Biochemist: The target is nuclear transport factor 2 from Dictyostelium discoideum: MQSVDPQVVGVGKQFVEHYYGIFDSNRAGLTQIYQQQTTLTWEGKFLSGADAIVKHIVELPFQQTNRKINSIDCQQTYQPGIMITVTGTLIIDGEAKNQLKFVQVFNLASNNGSFLLINDFFRLVLD

The starting antibody Fv, with heavy (HC) and light (LC) chains each numbered sequentially, is: VH: EVQLVQSGAEVKKPGESLKISCKASGYSFTTYWINWVRQMPGKGLEWMGRIYPGDSDTNYAGKFKDQVTISADKSISTAYLQWSSLKASDTAMYYCARMSYDSSGYFDYWGQGTLVTVSS VL: DIQMTQSPSSLSASVGDRVTITCRASQDIRNYLNWYQQKPGKAPKLLIYDASYLETGVPSRFSGSGSGTDFTFTISSLQPEDIATYYCQQYKNLPYTFGQGTKVEIK

Co-folded model of the target and the binder:
């Protein structure tokens, strides 16, 4: 039977919960996660480096976010690292009518026994 | 550490109202579903329903819909199970349980249970 | 609603025995099945999720397998502390449903 290494799944899920915990409580705190080498594509807009990425996220036109996570899929990469795909529903400003489906992809690179965020893709999913 | 602490045992008469509580700690209360599970004396486990405290979204098993109300108070990290009029058949142990973060439907942390006894 | 049927409803075995419990779903639930242990007077405890993944801190003598409609839970070497009722639970569809339970006792 083929399956993903449980340790890879555990690390990936832990990263996702940590990331959204910061994003949804205090987005400026994402400076702890984004690196100088990280790239983000946010709804088609490409951003490079922690300062540009965090500025973009802090300046998004909403005050509060929360989210229901639908799925988290993880695979080990040959870099080595972990590729993570997340689907869910973003709830903006506590309003049920402001629920938006999203997908986000994180690529973590292995670095001296830890993992660094290298690539990030965020998309709202219409339909 | 993640904990779910439930309110104490209740002895009630038919027709009385009751609200039991499940206080969560050690995690982000608004980002996990809380489930309620009934166990009648000597019987198995029955899922009653769940609430997502972040937006108060609820789901009920059909047999419990309109029989109980599930609610949450985000300000004190507490979920509730409530009856407006108890019946003798409501005598059971009631558990709250946290669902996995990714909405896989496994319950990784459980409260200690609240015994409700309804007798004339 | 998806019906979950466990077999046997009870069993008695000796310490060191291999114990097998089966769970059948009334329709295809892929691998969306969990196993719980409940000791007398205690809350249930998650042992296995998604049919085959062992929860953190659960001894390796516990295992699960299966997909679709037929699932198996195994204790490779029964220990005295394994006296409990075991439940399967599906999460493919709401309402979530449990099997009726399997009571495991020591001879």
């Amino acid at each position: 039977m083929q399956s993903v290494d449980p340790q890879v799944v555990g690390v990936g899920k832990q990263f996702v919960e940590h990331y959204y915990g910061i994003f949804d409580s205090n987005r400026a705190g994402l400076t702890q996660i984004y690196q100088q080498q990280t790239t983000l594509t946010w709804e088609g807009k490409f951003l490079s480096g922690a300062d540009a990425i965090v500025k973009h996220i802090v300046e998004l036109p909403f005050q509060q976010t929360n989210r229901k996570i639908n799925s988290i899929d993880c695979q080990q990469t040959y870099q080595p690292g972990i590729m993570i795909t997340v689907t869910g529903t973003l709830i903006i400003d506590g309003e049920a009518k402001n629920q938006l489906k999203f997908v986000q992809v994180f690529n973590l690179a292995s670095n001296n026994g830890s993992f660094l965020l290298i690539n990030d893709f965020f998309r709202l999913v219409l339909d | 550490e993640v904990q779910l602490v439930q309110s104490g045992a209740e002895v009630k008469k038919p027709g009385e109202s009751l609200k039991i509580s499940c206080k969560a700690s050690g995690y982000s209360f608004t980002t996990y579903w809380i489930n309620w599970v009934r166990q009648m004396p000597g019987k198995g486990l029955e899922w009653m329903g769940r609430i997502y405290p972040g937006d108060s979204d609820t789901n009920y098993a059909g047999k419990f819909k309109d029989q109980v109300t599930i609610s949450a108070d985000k300000s004190i990290s507490t979920a509730y199970l409530q009856w407006s009029s108890l019946k003798a058949s409501d005598t059971a142990m009631y558990y709250c349980a946290r669902m996995s973060y990714d909405s896989s439907g496994y319950f990784d942390y459980w409260g200690q249970g609240t015994l409700v006894t309804v007798s004339s | 609603d998806i019906q979950m049927t466990q077999s046997p409803s009870s069993l008695s075995a000796s310490v060191g025995d291999r114990v097998t419990i089966t769970c059948r779903a009334s329709q295809d639930i892929r691998n969306y099945l969990n196993w719980y242990q409940q000791k007398p007077g205690k809350a249930p405890k998650l042992l296995i999720y998604d049919a085959s993944y062992l929860e953190t801190g659960v001894p390796s003598r516990f295992s699960g397998s299966g997909s679709g409609t037929d699932f198996t839970f195994t204790i490779s070497s029964l220990q005295p502390e394994d006296i409990a009722t075991y439940y399967c639970q599906q999460y493919k569809n709401l309402p979530y449903t449990f099997g009726q339970g399997t009571k495991v006792e020591i001879k």

Every structure and binding outcome discussed here is computed, not measured.

The first trial is HC D102R with LC S52I/Y53L. HC D102 forms a salt bridge with target K13 and rests against I72, while the LC pair grazes the target's N-terminus. What happens?

Structural biologist: A large predicted loss, with no reliable pose. Arginine probably repels target K13, though the LC substitutions may contribute.

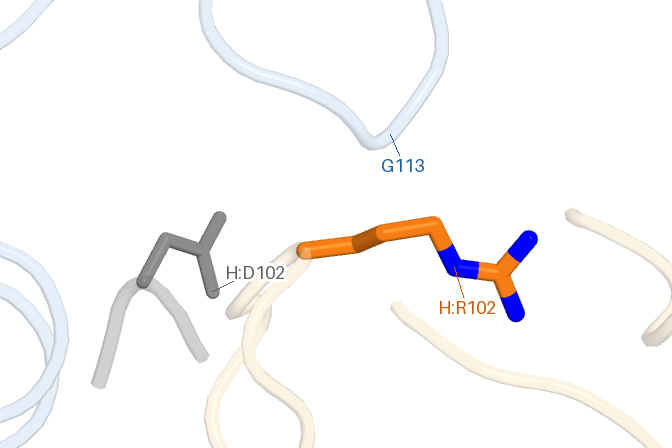
HC D102R near target G113, with the parent overlaid on the new pose (old side chain gray, new orange, target blue). In every panel, a dashed line is a polar contact in that particular model; the text goes by what most predictions agree on, which may be fewer bonds.

Biochemist: Next is HC Y52L/D57K/Y101W. Y52 hydrogen-bonds to the target's R67 backbone and lies against K68, D57 pairs with that lysine, and Y101 touches target E17, I69 and I72.

Structural biologist: This is predicted to destabilize the complex severely, leaving its geometry uncertain. A lysine facing target K68 is one plausible cause.

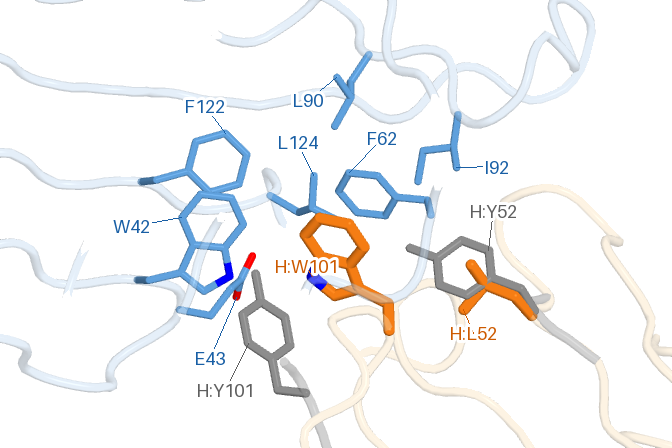
HC Y101W/Y52L with target W42, F62 and F122, the parent overlaid on the new pose.

Biochemist: What about HC T31S/M99H/S104E? T31 brushes target N66, and the others make no lasting contact.

Structural biologist: It is expected to enhance affinity and becomes the parent. HC E104 forms a salt bridge with target K13, and HC S103 gains hydrogen bonds to the target's N70 backbone. The added charge pair seems the likeliest contributor, but it isn't isolated.

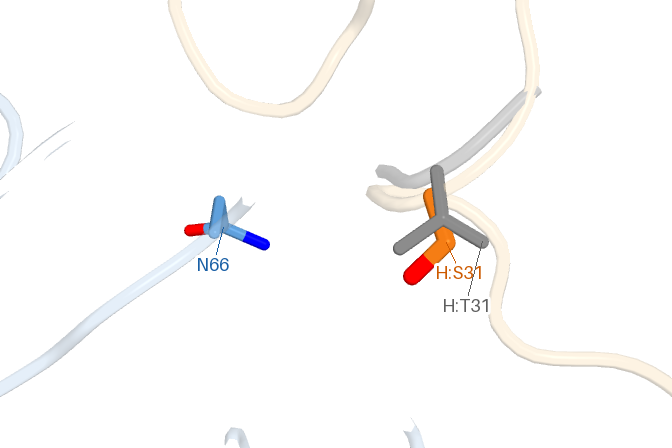
HC T31S beside target N66.

Biochemist: Then HC S31N/E104S, replacing the serine that grazes target N66 and the glutamate paired with target K13?

Structural biologist: It slightly underperforms in silico. HC N31 hydrogen-bonds to target D24, N66 and the R67 backbone, but HC S104 has no steady partner. Losing the salt bridge may outweigh those additions.

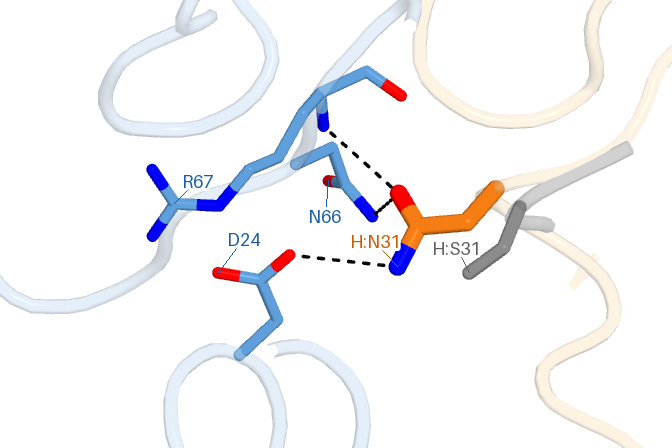
HC S31N with target D24, N66 and R67.

Biochemist: In HC S100W/Y101D/E104S, S100 starts without a stable contact, Y101 covers target E17, I69 and I72, and E104 pairs with target K13. How does it fare?

Structural biologist: It is expected to hurt badly, and no dependable pose emerges. Removing an aromatic contact and a salt bridge together may cost more than HC W100 can repay.

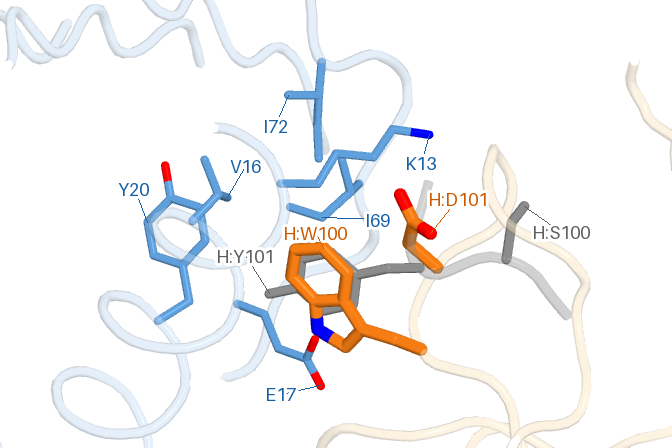
HC Y101D/S100W with target K13, E17, I69 and I72.

Biochemist: Now HC T30H/S31N/Y101W/S103W/E104D. T30 hydrogen-bonds to target N66, which S31 skims. Y101 meets target E17, I69 and I72, S103 bonds with target I69 and N70, and E104 pairs with target K13.

Structural biologist: The predicted loss is large. Without a trustworthy pose, I can only suggest that two tryptophans crowd the loop where it meets the target's strand.

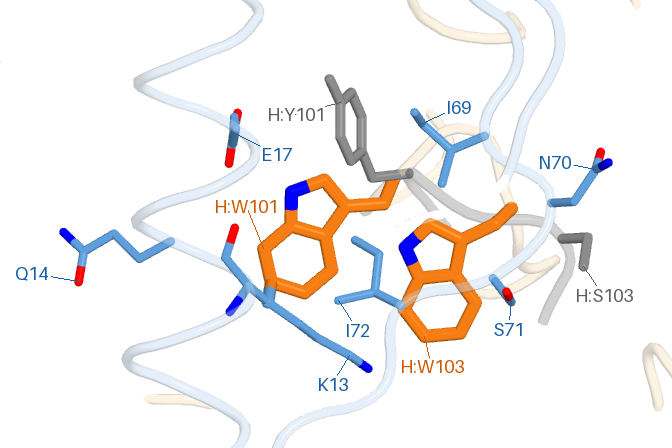
HC S103W/Y101W with target K13, E17, I69 and N70.

Biochemist: And HC S28R/S100Y/Y101D/S103D/E104W? S28 and S100 lack steady partners, while Y101, S103 and E104 hold the contacts just described.

Structural biologist: A slight predicted gain makes this the parent. The pose shifts. HC R28 hydrogen-bonds to the backbone of target D24 and T65, and HC Y100 leans on target E17. HC D101 bonds to the target's I69 backbone, and the HC D103 backbone to target K13. HC W104 lies across target K13, V16, I69 and I72. Target K13 loses its salt bridges to HC 102 and 104 but gains one with LC D50. The new aromatics plausibly take over the nonpolar packing of HC Y101, which could explain why aspartate is tolerated there now.

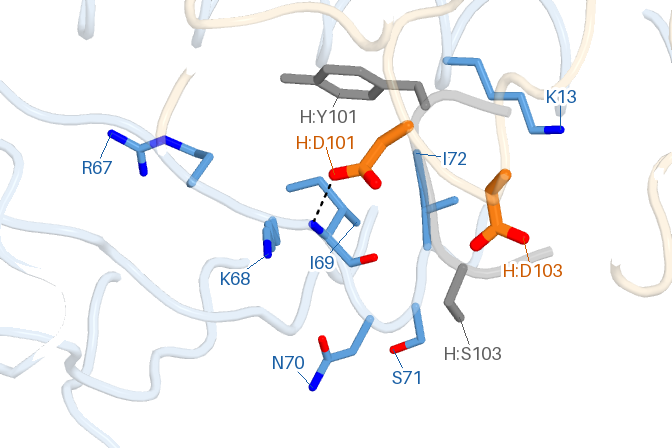
HC Y101D/S103D with target K13, K68, I69 and I72.

Biochemist: Next comes HC D103S with LC D50E/E55Q. HC D103 touches target K13 and I72, LC D50 pairs with that lysine, and LC E55 has no regular contact.

Structural biologist: That is expected to reduce affinity. LC E50 keeps the salt bridge, but HC S103 turns to the backbone of target N70 and S71, and HC D101 and W104 lose their hydrogen bonds to the target's backbone. The loop may be less well seated.

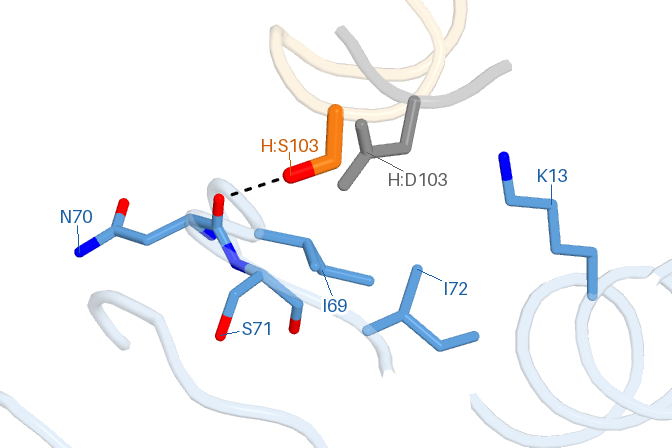
HC D103S with target K13, N70, S71 and I72.

Biochemist: How about HC S31H/D103S with LC Y53N? HC S31 grazes target D24 and N66, HC D103 meets target K13 and I72, and LC Y53 rests on target Q7 and G10.

Structural biologist: It underperforms by a wide margin in silico. The antibody cannot be placed with confidence, so contacts offer no explanation.

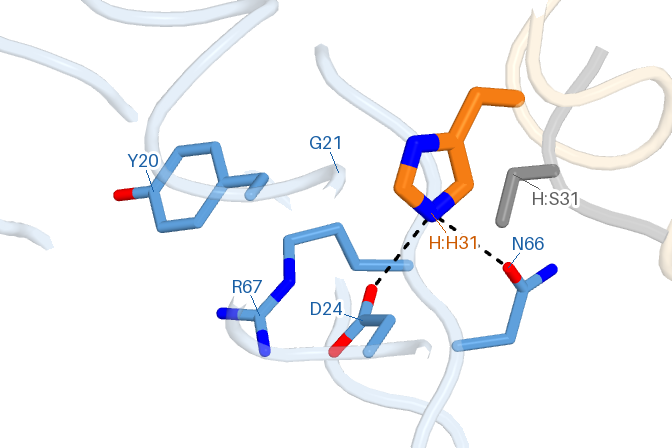
HC S31H with target Y20, D24 and N66.

Biochemist: And LC Y53N alone, replacing that ring against target Q7 and G10?

Structural biologist: It is predicted to stabilize the complex and is carried forward. LC N53 hydrogen-bonds to the target's P6 backbone, so a small amide apparently suits the start of this helix better than a ring. The previous loss therefore probably involves the HC substitutions, alone or in combination with this one.

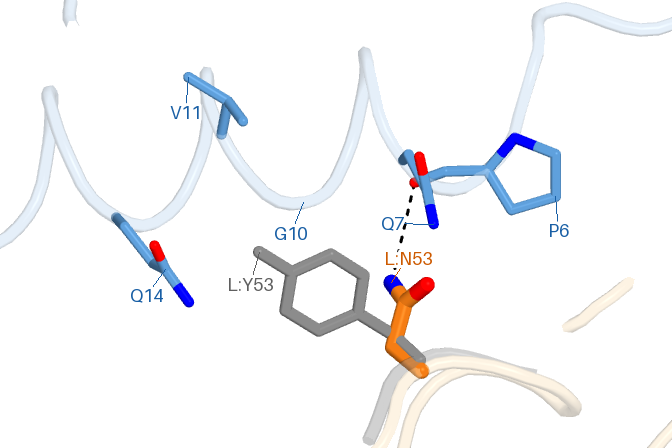
LC Y53N with target P6, Q7 and G10.

Biochemist: What does LC D50W do, at the aspartate paired with target K13?

Structural biologist: It is expected to hurt. The tryptophan finds no lasting contact. Elsewhere, HC W33, Y52 and D55 gain contacts, while HC T30 and Y52 lose hydrogen bonds to target N66. Giving up the charge pair is the likely cause.

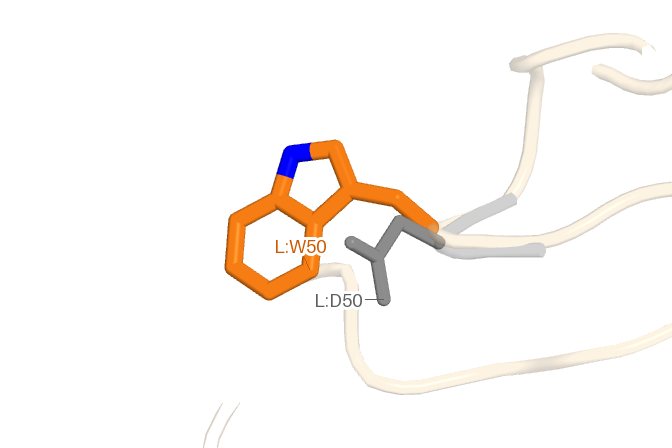
LC D50W, with the parent overlaid on the new pose.

Biochemist: Take HC Y100L with LC S52L. In the parent, HC Y100 sits against target E17 and I69, and LC S52 just reaches target P6.

Structural biologist: Affinity is expected to fall sharply. LC L52 settles against target P6, but HC L100 keeps only target E17, and HC D101 loses its packing against target K68 and I69. Leucine may be too small to support the loop, although the LC substitution could share responsibility.

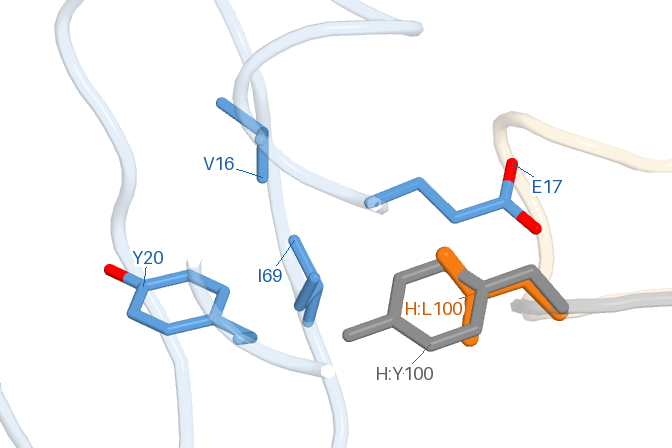
HC Y100L with target V16, E17, Y20 and I69.

Biochemist: Then HC Y100W/D103S with LC N53Y? HC Y100 touches target E17 and I69, HC D103 touches target K13 and I72, and LC N53 bonds to target P6.

Structural biologist: A predicted loss. HC W100 additionally reaches target V16 and Y20, but HC S103 gives up target I72, LC Y53 trades the hydrogen bond for its earlier packing, and HC Y52 releases the target's R67 backbone. Undoing the favorable LC substitution probably contributes, so tryptophan itself can't be judged.

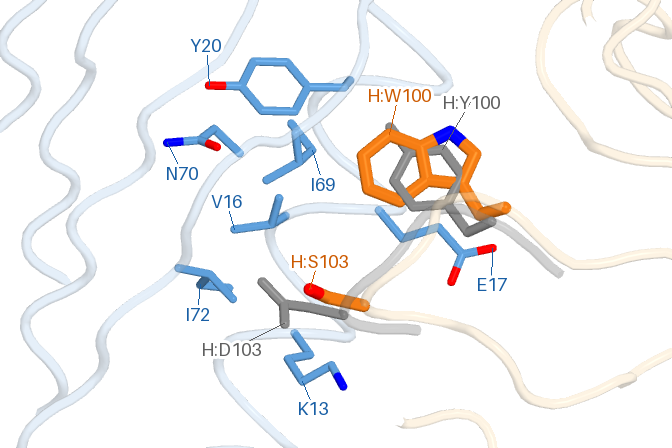
HC Y100W/D103S with target K13, V16, E17, Y20 and I69.

Biochemist: What of HC D103S with LC D50Y? Both aspartates engage target K13, and HC D103 also touches target I72.

Structural biologist: The pair is predicted to destabilize the complex. HC S103 moves to target N70 and S71, and LC Y50 has no steady partner. The wider contact changes resemble those with LC D50W, suggesting that the missing salt bridge matters again.

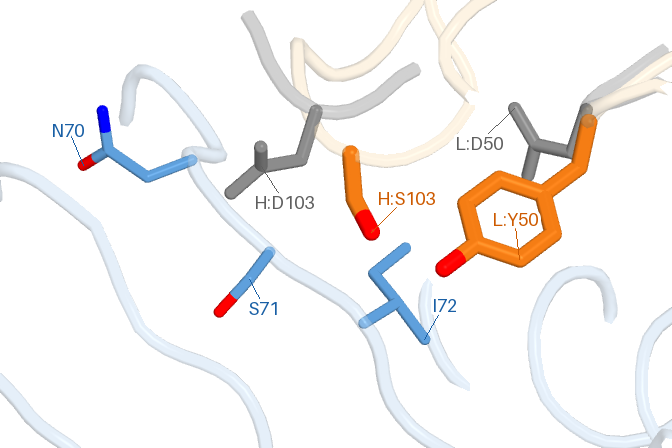
HC D103S and LC D50Y with target N70, S71 and I72, the parent overlaid on the new pose.

Biochemist: Which design comes out best overall?

Structural biologist: The one carrying HC S28R/T31S/M99H/S100Y/Y101D/S103D/S104W and LC Y53N. It far outperforms the start in silico, with moderate confidence in its interface. Its sequence is: VH: EVQLVQSGAEVKKPGESLKISCKASGYRFTSYWINWVRQMPGKGLEWMGRIYPGDSDTNYAGKFKDQVTISADKSISTAYLQWSSLKASDTAMYYCARHYDDDWGYFDYWGQGTLVTVSS VL: DIQMTQSPSSLSASVGDRVTITCRASQDIRNYLNWYQQKPGKAPKLLIYDASNLETGVPSRFSGSGSGTDFTFTISSLQPEDIATYYCQQYKNLPYTFGQGTKVEIK

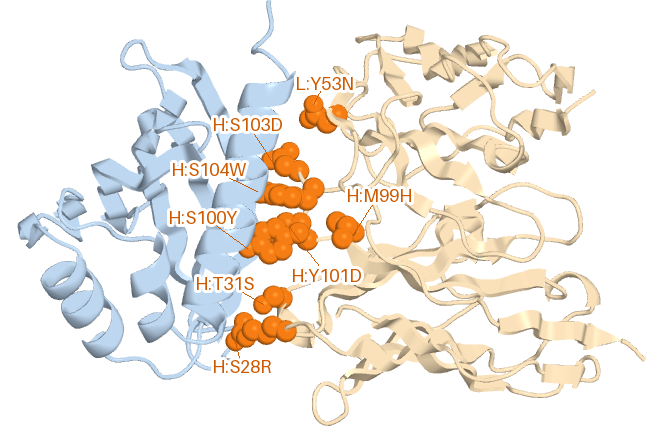
The whole final complex, target pale blue and binder pale orange, with side chains that differ from the start as orange spheres.

Biochemist: So what does this target want from a binder?

Structural biologist: The predictions favor acids facing its lysines: LC D50 at target K13, and HC D55 and D57 at target K68. Between them, they favor aromatics at HC 100 and 104, covering target V16, E17, I69 and I72, alongside aspartates at HC 101 and 103, though those four arrive together. Hydrogen bonds complete the interface, from HC R28, Y32 and Y52 and from a small amide at LC 53.

They disfavor aromatics at LC 50 and, on evidence from combined substitutions only, positive charges at HC 57 or 102 and leucine at HC 100. Every trial restoring serine at HC 103 also underperforms, though always with other substitutions present.